# Substitutions in a nanobody designed against ribosomal protein bS6

## The starting design

The starting design was a nanobody (VHH) directed at small ribosomal subunit protein bS6 from an unclassified member of candidate division Zixibacteria. All structures and binding changes were computed, and none was measured experimentally. Residues are numbered sequentially along each chain, not by an antibody scheme.

Target: MRTYELTFILNPNLDEETVSAEIKKIEDQIKSLNGKVLEIQPLGLRSLTYEIKKHRQGNYITIYYEAEPGVSTQIENTMKLNESILRFLTIVLRPSEYTRKEKEEKETPQPESSE

Starting nanobody: QVQLVESGGGLVQAGGSLRLSCAASGRTSSIYTMGWFRQAQGKEREFVATIATLAGSTYYTNSVKGRFTISRDDATNTVYLQMNSLKPEDTAIYYCAASRTMNIRRIRLRSFYDYWGQGTQVTVSS

Predicted complex (target, then binder):
Amino acid sequence: MRTYELTFILNPNLDEETVSAEIKKIEDQIKSLNGKVLEIQPLGLRSLTYEIKKHRQGNYITIYYEAEPGVSTQIENTMKLNESILRFLTIVLRPSEYTRKEKEEKETPQPESSE
Amino acid sequence: QVQLVESGGGLVQAGGSLRLSCAASGRTSSIYTMGWFRQAQGKEREFVATIATLAGSTYYTNSVKGRFTISRDDATNTVYLQMNSLKPEDTAIYYCAASRTMNIRRIRLRSFYDYWGQGTQVTVSS
Repeated sequence: MRTYELTFILNPNLDEETVSAEIKKIEDQIKSLNGKVLEIQPLGLRSLTYEIKKHRQGNYITIYYEAEPGVSTQIENTMKLNESILRFLTIVLRPSEYTRKEKEEKETPQPESSE
Repeated sequence: QVQLVESGGGLVQAGGSLRLSCAASGRTSSIYTMGWFRQAQGKEREFVATIATLAGSTYYTNSVKGRFTISRDDATNTVYLQMNSLKPEDTAIYYCAASRTMNIRRIRLRSFYDYWGQGTQVTVSS
């Protein structure tokens, strides 16, 4: 089992329902290959450093998941055939790298609901 | 832009059952996680159960495992909490909560959830 950070960029013109369906397809594929989704971060529309397929913006989503080696290649192969996906990148994380990111998020605490 | 409405609370004798419902409305297509918290009088709001909307995985606090079941209707963005073998200790205001993100390590935390219902009272008499 390895931890993966998958970031992908969707066509900016997709509606919310279509975006959710695309995310669900990837989640379902990860689960069908005995992977486990840890986190889904819809990061929103962002400007692209350069134009991709005639778009200057993209809808960024990051998914963290655990899976056996080889699963990420299968996920990426499916994504290559998906016209809604402008770009994607998978990074293999060491466990400490994912844990460190979680600590950084907790270090900006909101006040607890104490009234 | 998401509204959560709980229903199904009430008074029940110990050993009885209740089914809570939480209907989500508004921009619901990107709600990934929905769950239930409860607050007994004089206590902090605590985690009860949650379901990751896209993954369908369920998580429970230990004191309700085997007695409570969370489920979801994907077509209506409605989450249910079936509460069986109720005890007086289950008496509380039950709140529905929802998040536009999924994080398996944070789903038990109140701060993870962006949207909250107004709550429904569950009272279990002995």

CDR1 and CDR2 lay along a target helix. In CDR1, R27 formed a salt bridge with target E16, S29 rested against target E16 and E17, and Y32 packed on target I23 and P42. In CDR2, L54 also met target I23, while the A55 backbone hydrogen-bonded to target E27 and K31.

CDR3 ran along a strand, with M102 and I104 pairing backbone to backbone with target I40 and L38. Between them, N103 hydrogen-bonded to target E39, and R105 reached target Y98 and E102 on another helix.

## Y32F

Y32F, in CDR1, was predicted to strengthen binding and became the working design. The ring kept its contacts with target I23 and P42 and added I40, while binder L54 gained target K24. Losing the hydroxyl may have let the ring settle into this nonpolar patch.

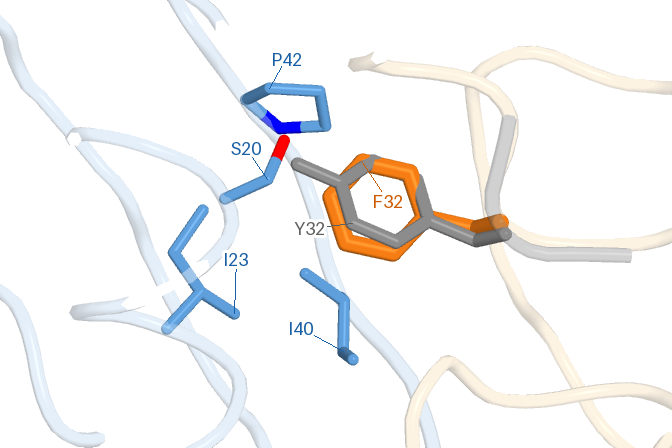
Y32F near target S20, I23, I40 and P42, with the old side chain gray, the new one orange and target residues blue. The close-ups each come from a single predicted structure, whose polar contacts are dashed; the text follows the consensus of the predictions, so the two can differ.

## S29L/N103L/R106N

With S29L/N103L/R106N, predicted affinity fell sharply, and the variant was dropped. S29 had hydrogen-bonded to target S20 through its backbone, N103 had bonded to target E39, and R106 had grazed target E102. Leucines may suit these polar surroundings poorly, but the variant could not be placed reliably, so its contacts were unknown.

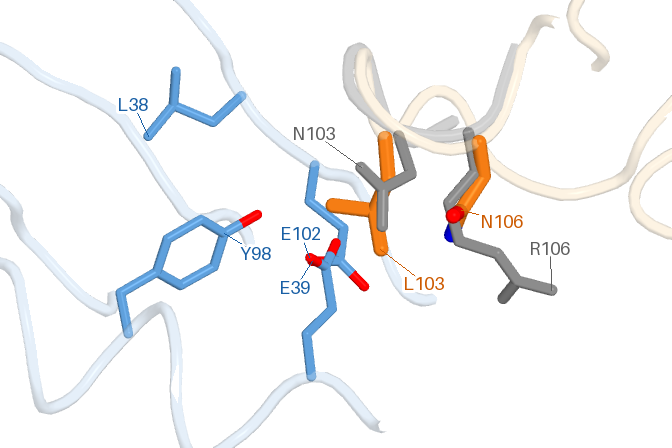
N103L and R106N laid onto the earlier design's pose, near target L38, E39, Y98 and E102.

## T53R/N103R

T53R/N103R was predicted to bind far worse and was set aside. The arginines replaced a light CDR2 contact with target E27 and the CDR3 hydrogen bond to target E39. Their charge complemented both glutamates, so bulk may have been the obstacle, though no dependable pose emerged to show it.

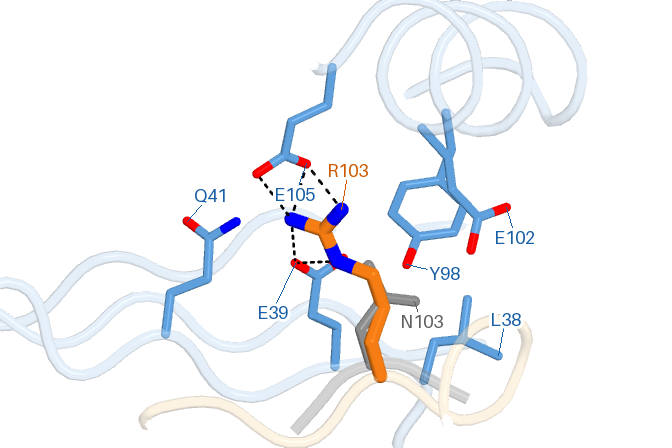
N103R with target L38, E39, Q41, Y98, E102 and E105.

## A55S/R100K

Computed binding went up with A55S/R100K, and both substitutions were carried forward. S55 only brushed target E27 and K31, where alanine had made backbone hydrogen bonds. Binder K100, like the arginine before it, grazed target P42. The gain may have come from a shift in pose, which brought binder R106 against target E105 and binder S111 against target Q110.

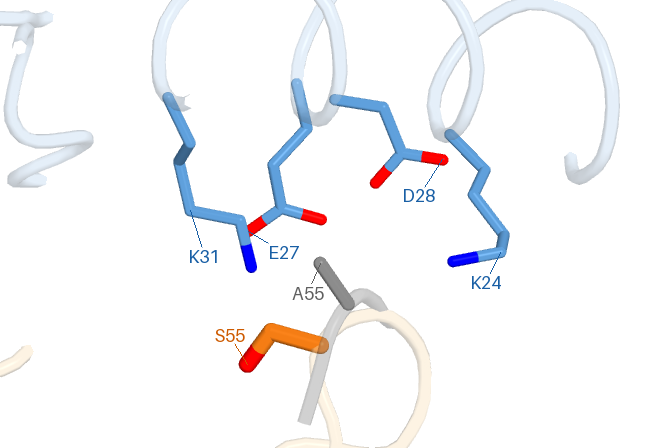
A55S beside target K24, E27, D28 and K31.

## S57D/T101A

S57D/T101A raised predicted affinity and entered the working design. In CDR2, S57 had lacked a steady partner, whereas D57 formed a salt bridge with target K31. In CDR3, A101 remained in light contact with target I40 and P42. The pose moved, and binder R106 and S111 lost their recent contacts. The new charge pair was a plausible source of the gain, although it was not tested alone.

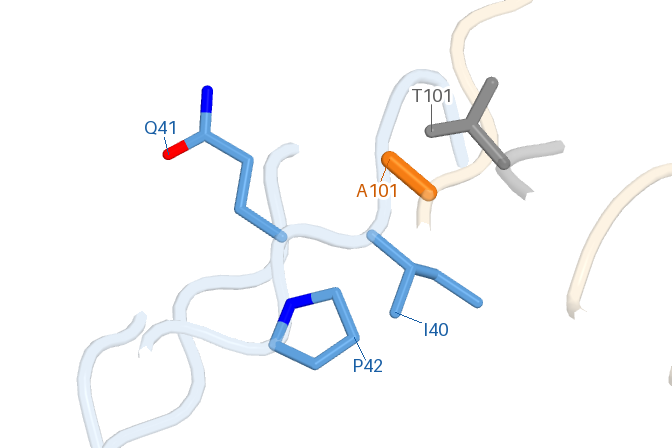
T101A beside target I40, Q41 and P42.

## L54I/S55A/D57S

The CDR2 variant L54I/S55A/D57S was predicted to weaken binding greatly and was not kept. A55 recovered its backbone hydrogen bonds, but S57 could not maintain the salt bridge to target K31. I54 packed on target K24 and E27, losing leucine's contact with I23, and in the shifted pose binder F32 left target P42. Both the charge pair and the nonpolar packing may have mattered.

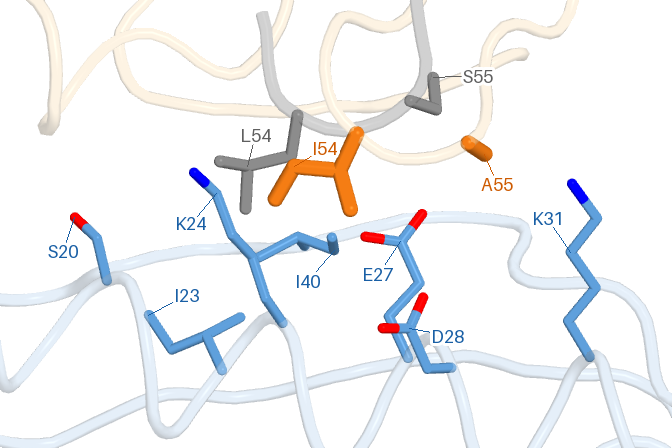
L54I and S55A among target S20, I23, K24, E27, D28, K31 and I40.

## S111D

S111D, in CDR3, lowered predicted affinity steeply, leaving the working design as it was. Neither side chain held a steady target contact. The pose shifted and binder M102 gained target L38, which did not explain the loss. Longer-range repulsion from the target's glutamate-rich C-terminal region was one possibility.

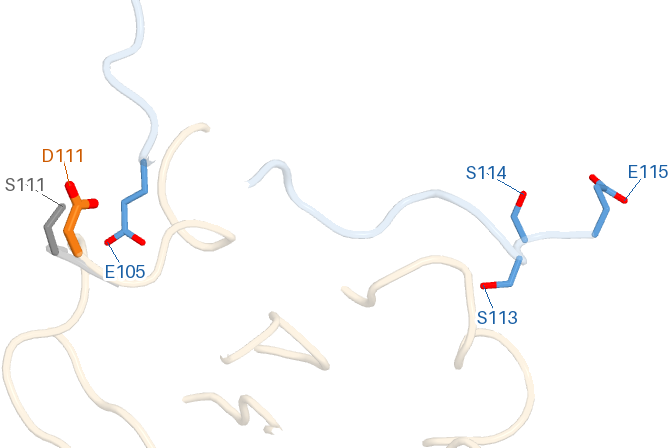
S111D with target E105, S113, S114 and E115.

## R108G/R110P

R108G/R110P left computed binding about level and was not adopted. Neither CDR3 position engaged the target consistently before or after, although a pose shift brought binder R106 back against target E105. The two arginines appeared to contribute little.

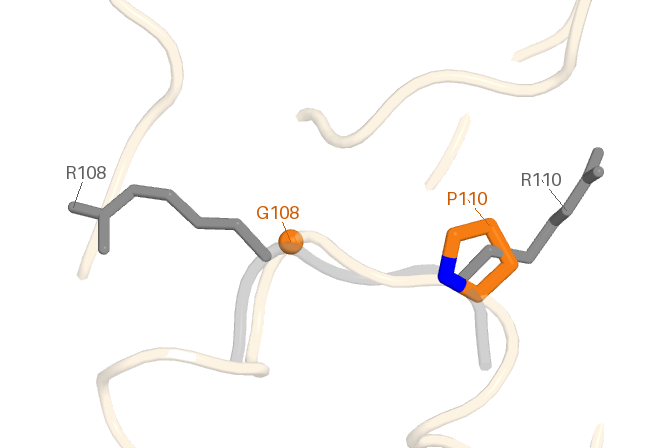
R108G and R110P, with the old binder laid onto the new pose and no target residue close enough to draw.

## S30T/F32Y/N103S

S30T/F32Y/N103S was predicted to bind better and became the working design. T30, with its extra methyl group, packed on target E16, which serine had only skimmed. The restored Y32 held target I23 and P42 and exchanged I40 for S20.

S103 still lay against target E39 but lacked asparagine's hydrogen bond. In the shifted pose, binder R105 gained a salt bridge to target E39, and binder R106 gained one to target E105. The smaller serine may have made room for R105, but no substitution could be credited individually.

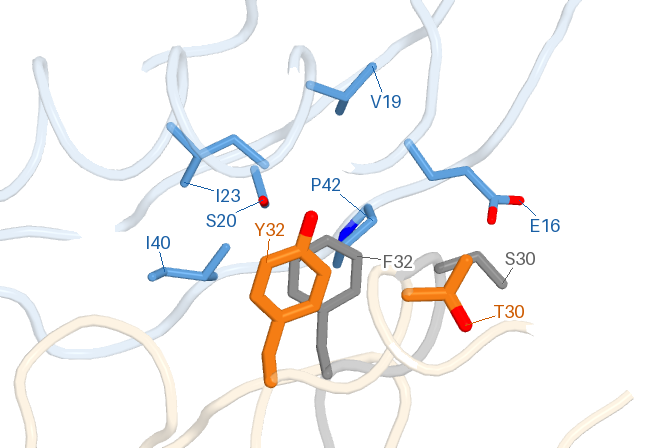
F32Y and S30T near target E16, V19, S20, I23, I40 and P42.

## S103D/R110A

Predicted affinity barely moved with S103D/R110A, and the variant was not retained. D103 placed a negative charge beside target E39, while position 110 stayed free of steady contacts. As the pose shifted, binder D57 lost its salt bridge and binder R105 loosened from target Y98 and E102. New contacts, including a backbone hydrogen bond from binder S55 to target E27, may have compensated.

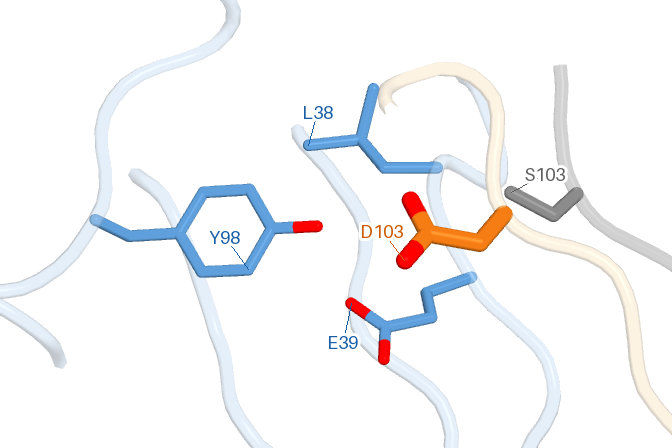
S103D beside target L38, E39 and Y98.

## R110Q

R110Q made no appreciable difference to predicted binding and was not carried forward. Neither side chain had a stable target partner, suggesting that this charge was dispensable.

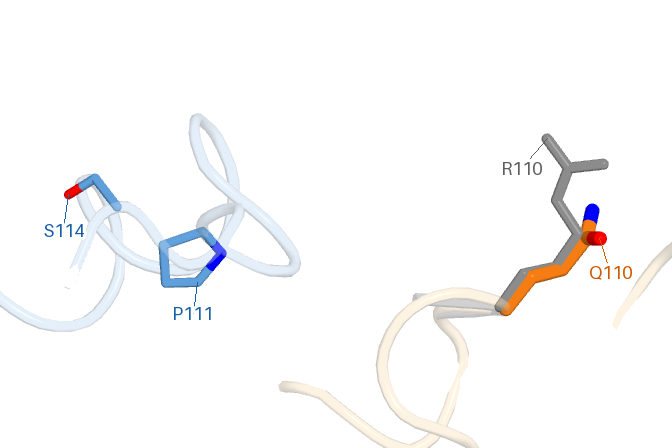
R110Q with target P111 and S114.

## S103K/I104M

Computed binding went down with S103K/I104M, so the working design stood. K103 packed on target E39 and Q41 and formed a salt bridge with E105. M104 preserved the backbone pairing with target L38 and also reached K36. However, binder R105 lost its salt bridge to target E39 and its hydrogen bond to the target Y98 backbone. The long lysine may have competed with R105 for the same acidic site.

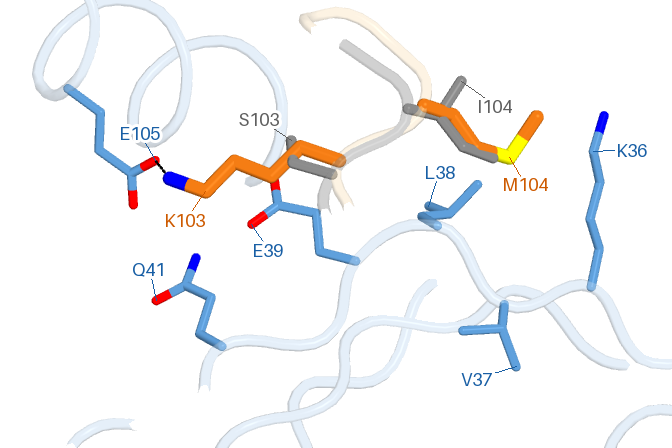
I104M and S103K with target K36, V37, L38, E39, Q41 and E105.

## R27Q/I104S/R105L

For R27Q/I104S/R105L, predicted affinity was much lower, and the variant was discarded. Q27 touched target E16 without a salt bridge. S104 kept the backbone pairing with target L38 but gave up isoleucine's packing. L105 still lay on target Y98 and E102 but could not reproduce arginine's salt bridges to E39, E102 and E105. That loss was a likely contributor, though the accompanying substitutions and a pose shift prevented firm attribution.

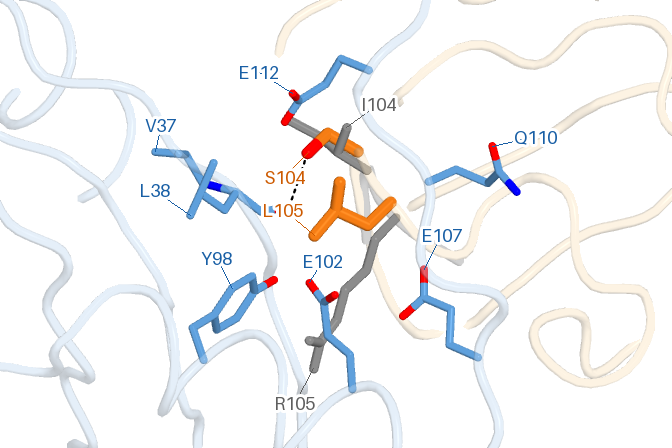
R105L and I104S with target V37, L38, Y98, E102, E107, Q110 and E112.

## A101P

A101P was predicted to bind about as well as the working design, which was retained. Like alanine, proline only skimmed the target around I40 and P42. Binder S29 and Y32 gained hydrogen bonds to target S20, perhaps offsetting packing lost by binder L54 and M102.

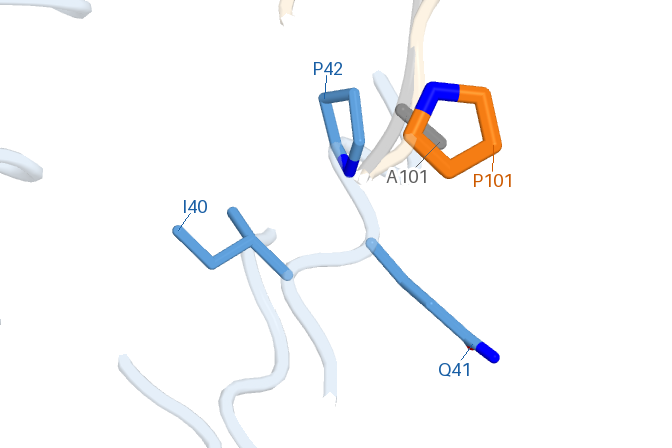
A101P beside target I40, Q41 and P42.

## R27N/R106H

With R27N/R106H, computed binding was essentially unchanged, and neither substitution was kept. N27 lost steady contact with target E16, and H106 only grazed target E105. Both arginines had formed salt bridges there, which were perhaps too exposed to solvent to add much.

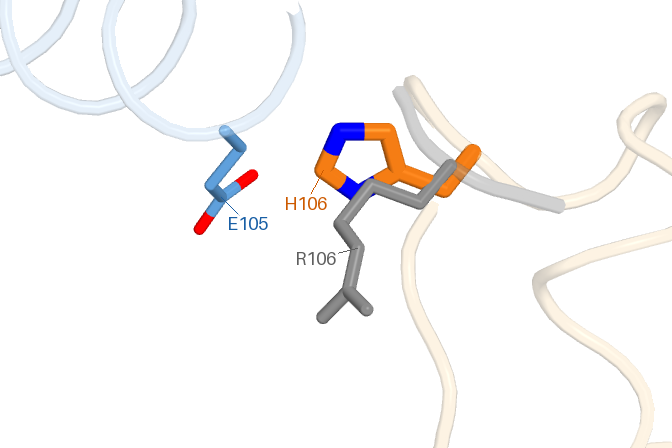
R106H near target E105.

## R110N

R110N had little effect on predicted affinity and was not adopted. Asparagine, like the other residues tried here, found no lasting target contact.

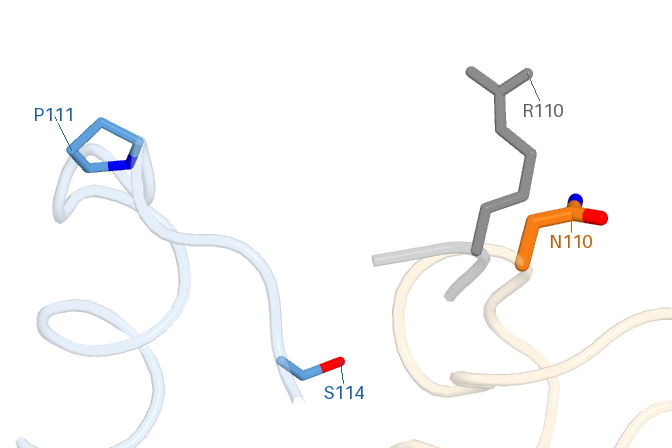
R110N with target P111 and S114.

## Y32F/L54F

Y32F/L54F was predicted to weaken binding substantially and was rejected. F32 packed on target I23 and I40 but left S20 and P42. F54 retained only target K24, and binder D57 lost its salt bridge to target K31. Since Y32F alone had been favorable earlier, the bulky ring at 54 was the likelier cause, although the background now differed.

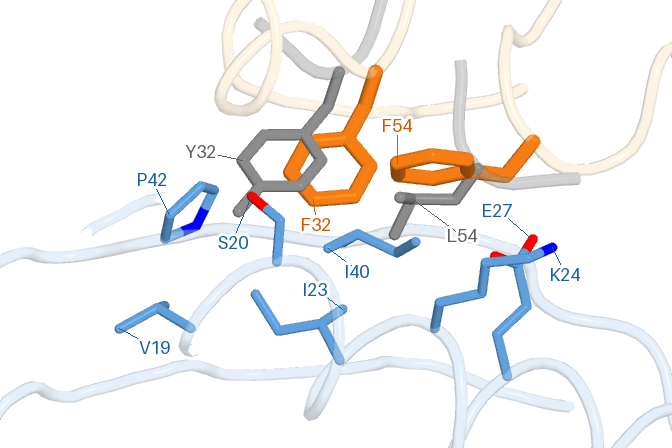
Y32F and L54F among target V19, S20, I23, K24, E27, I40 and P42.

## The final design

The best design overall was the one reached with S30T/F32Y/N103S. It differed from the start by S30T/A55S/S57D/R100K/T101A/N103S, had a confidently modelled interface, and was predicted to bind far better.

Final nanobody: QVQLVESGGGLVQAGGSLRLSCAASGRTSTIYTMGWFRQAQGKEREFVATIATLSGDTYYTNSVKGRFTISRDDATNTVYLQMNSLKPEDTAIYYCAASKAMSIRRIRLRSFYDYWGQGTQVTVSS

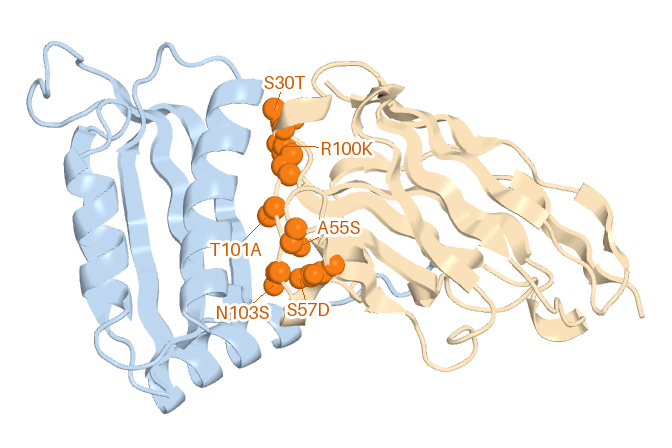
The final complex, with the target pale blue, the binder pale orange and side chains that differ from the start as orange spheres.

## What the predictions favored

On the target's nonpolar patch at I23 and P42, the predictions favored an aromatic residue at binder position 32, either tyrosine or phenylalanine, together with leucine at 54. An aspartate at 57 complemented target K31. Along the strand, M102 and I104 supplied backbone pairing and packing, while R105 provided a long, positive side chain for target E39, E102 and E105. Short polar residues suited position 103. Position 110 was permissive, and the arginines at 27, 106 and 108 appeared replaceable.

The clearest single change to avoid was aspartate at binder position 111. Variants with larger side chains at 103, isoleucine or phenylalanine at 54, or loss of I104 and R105 were also predicted to bind worse, though each carried other substitutions as well.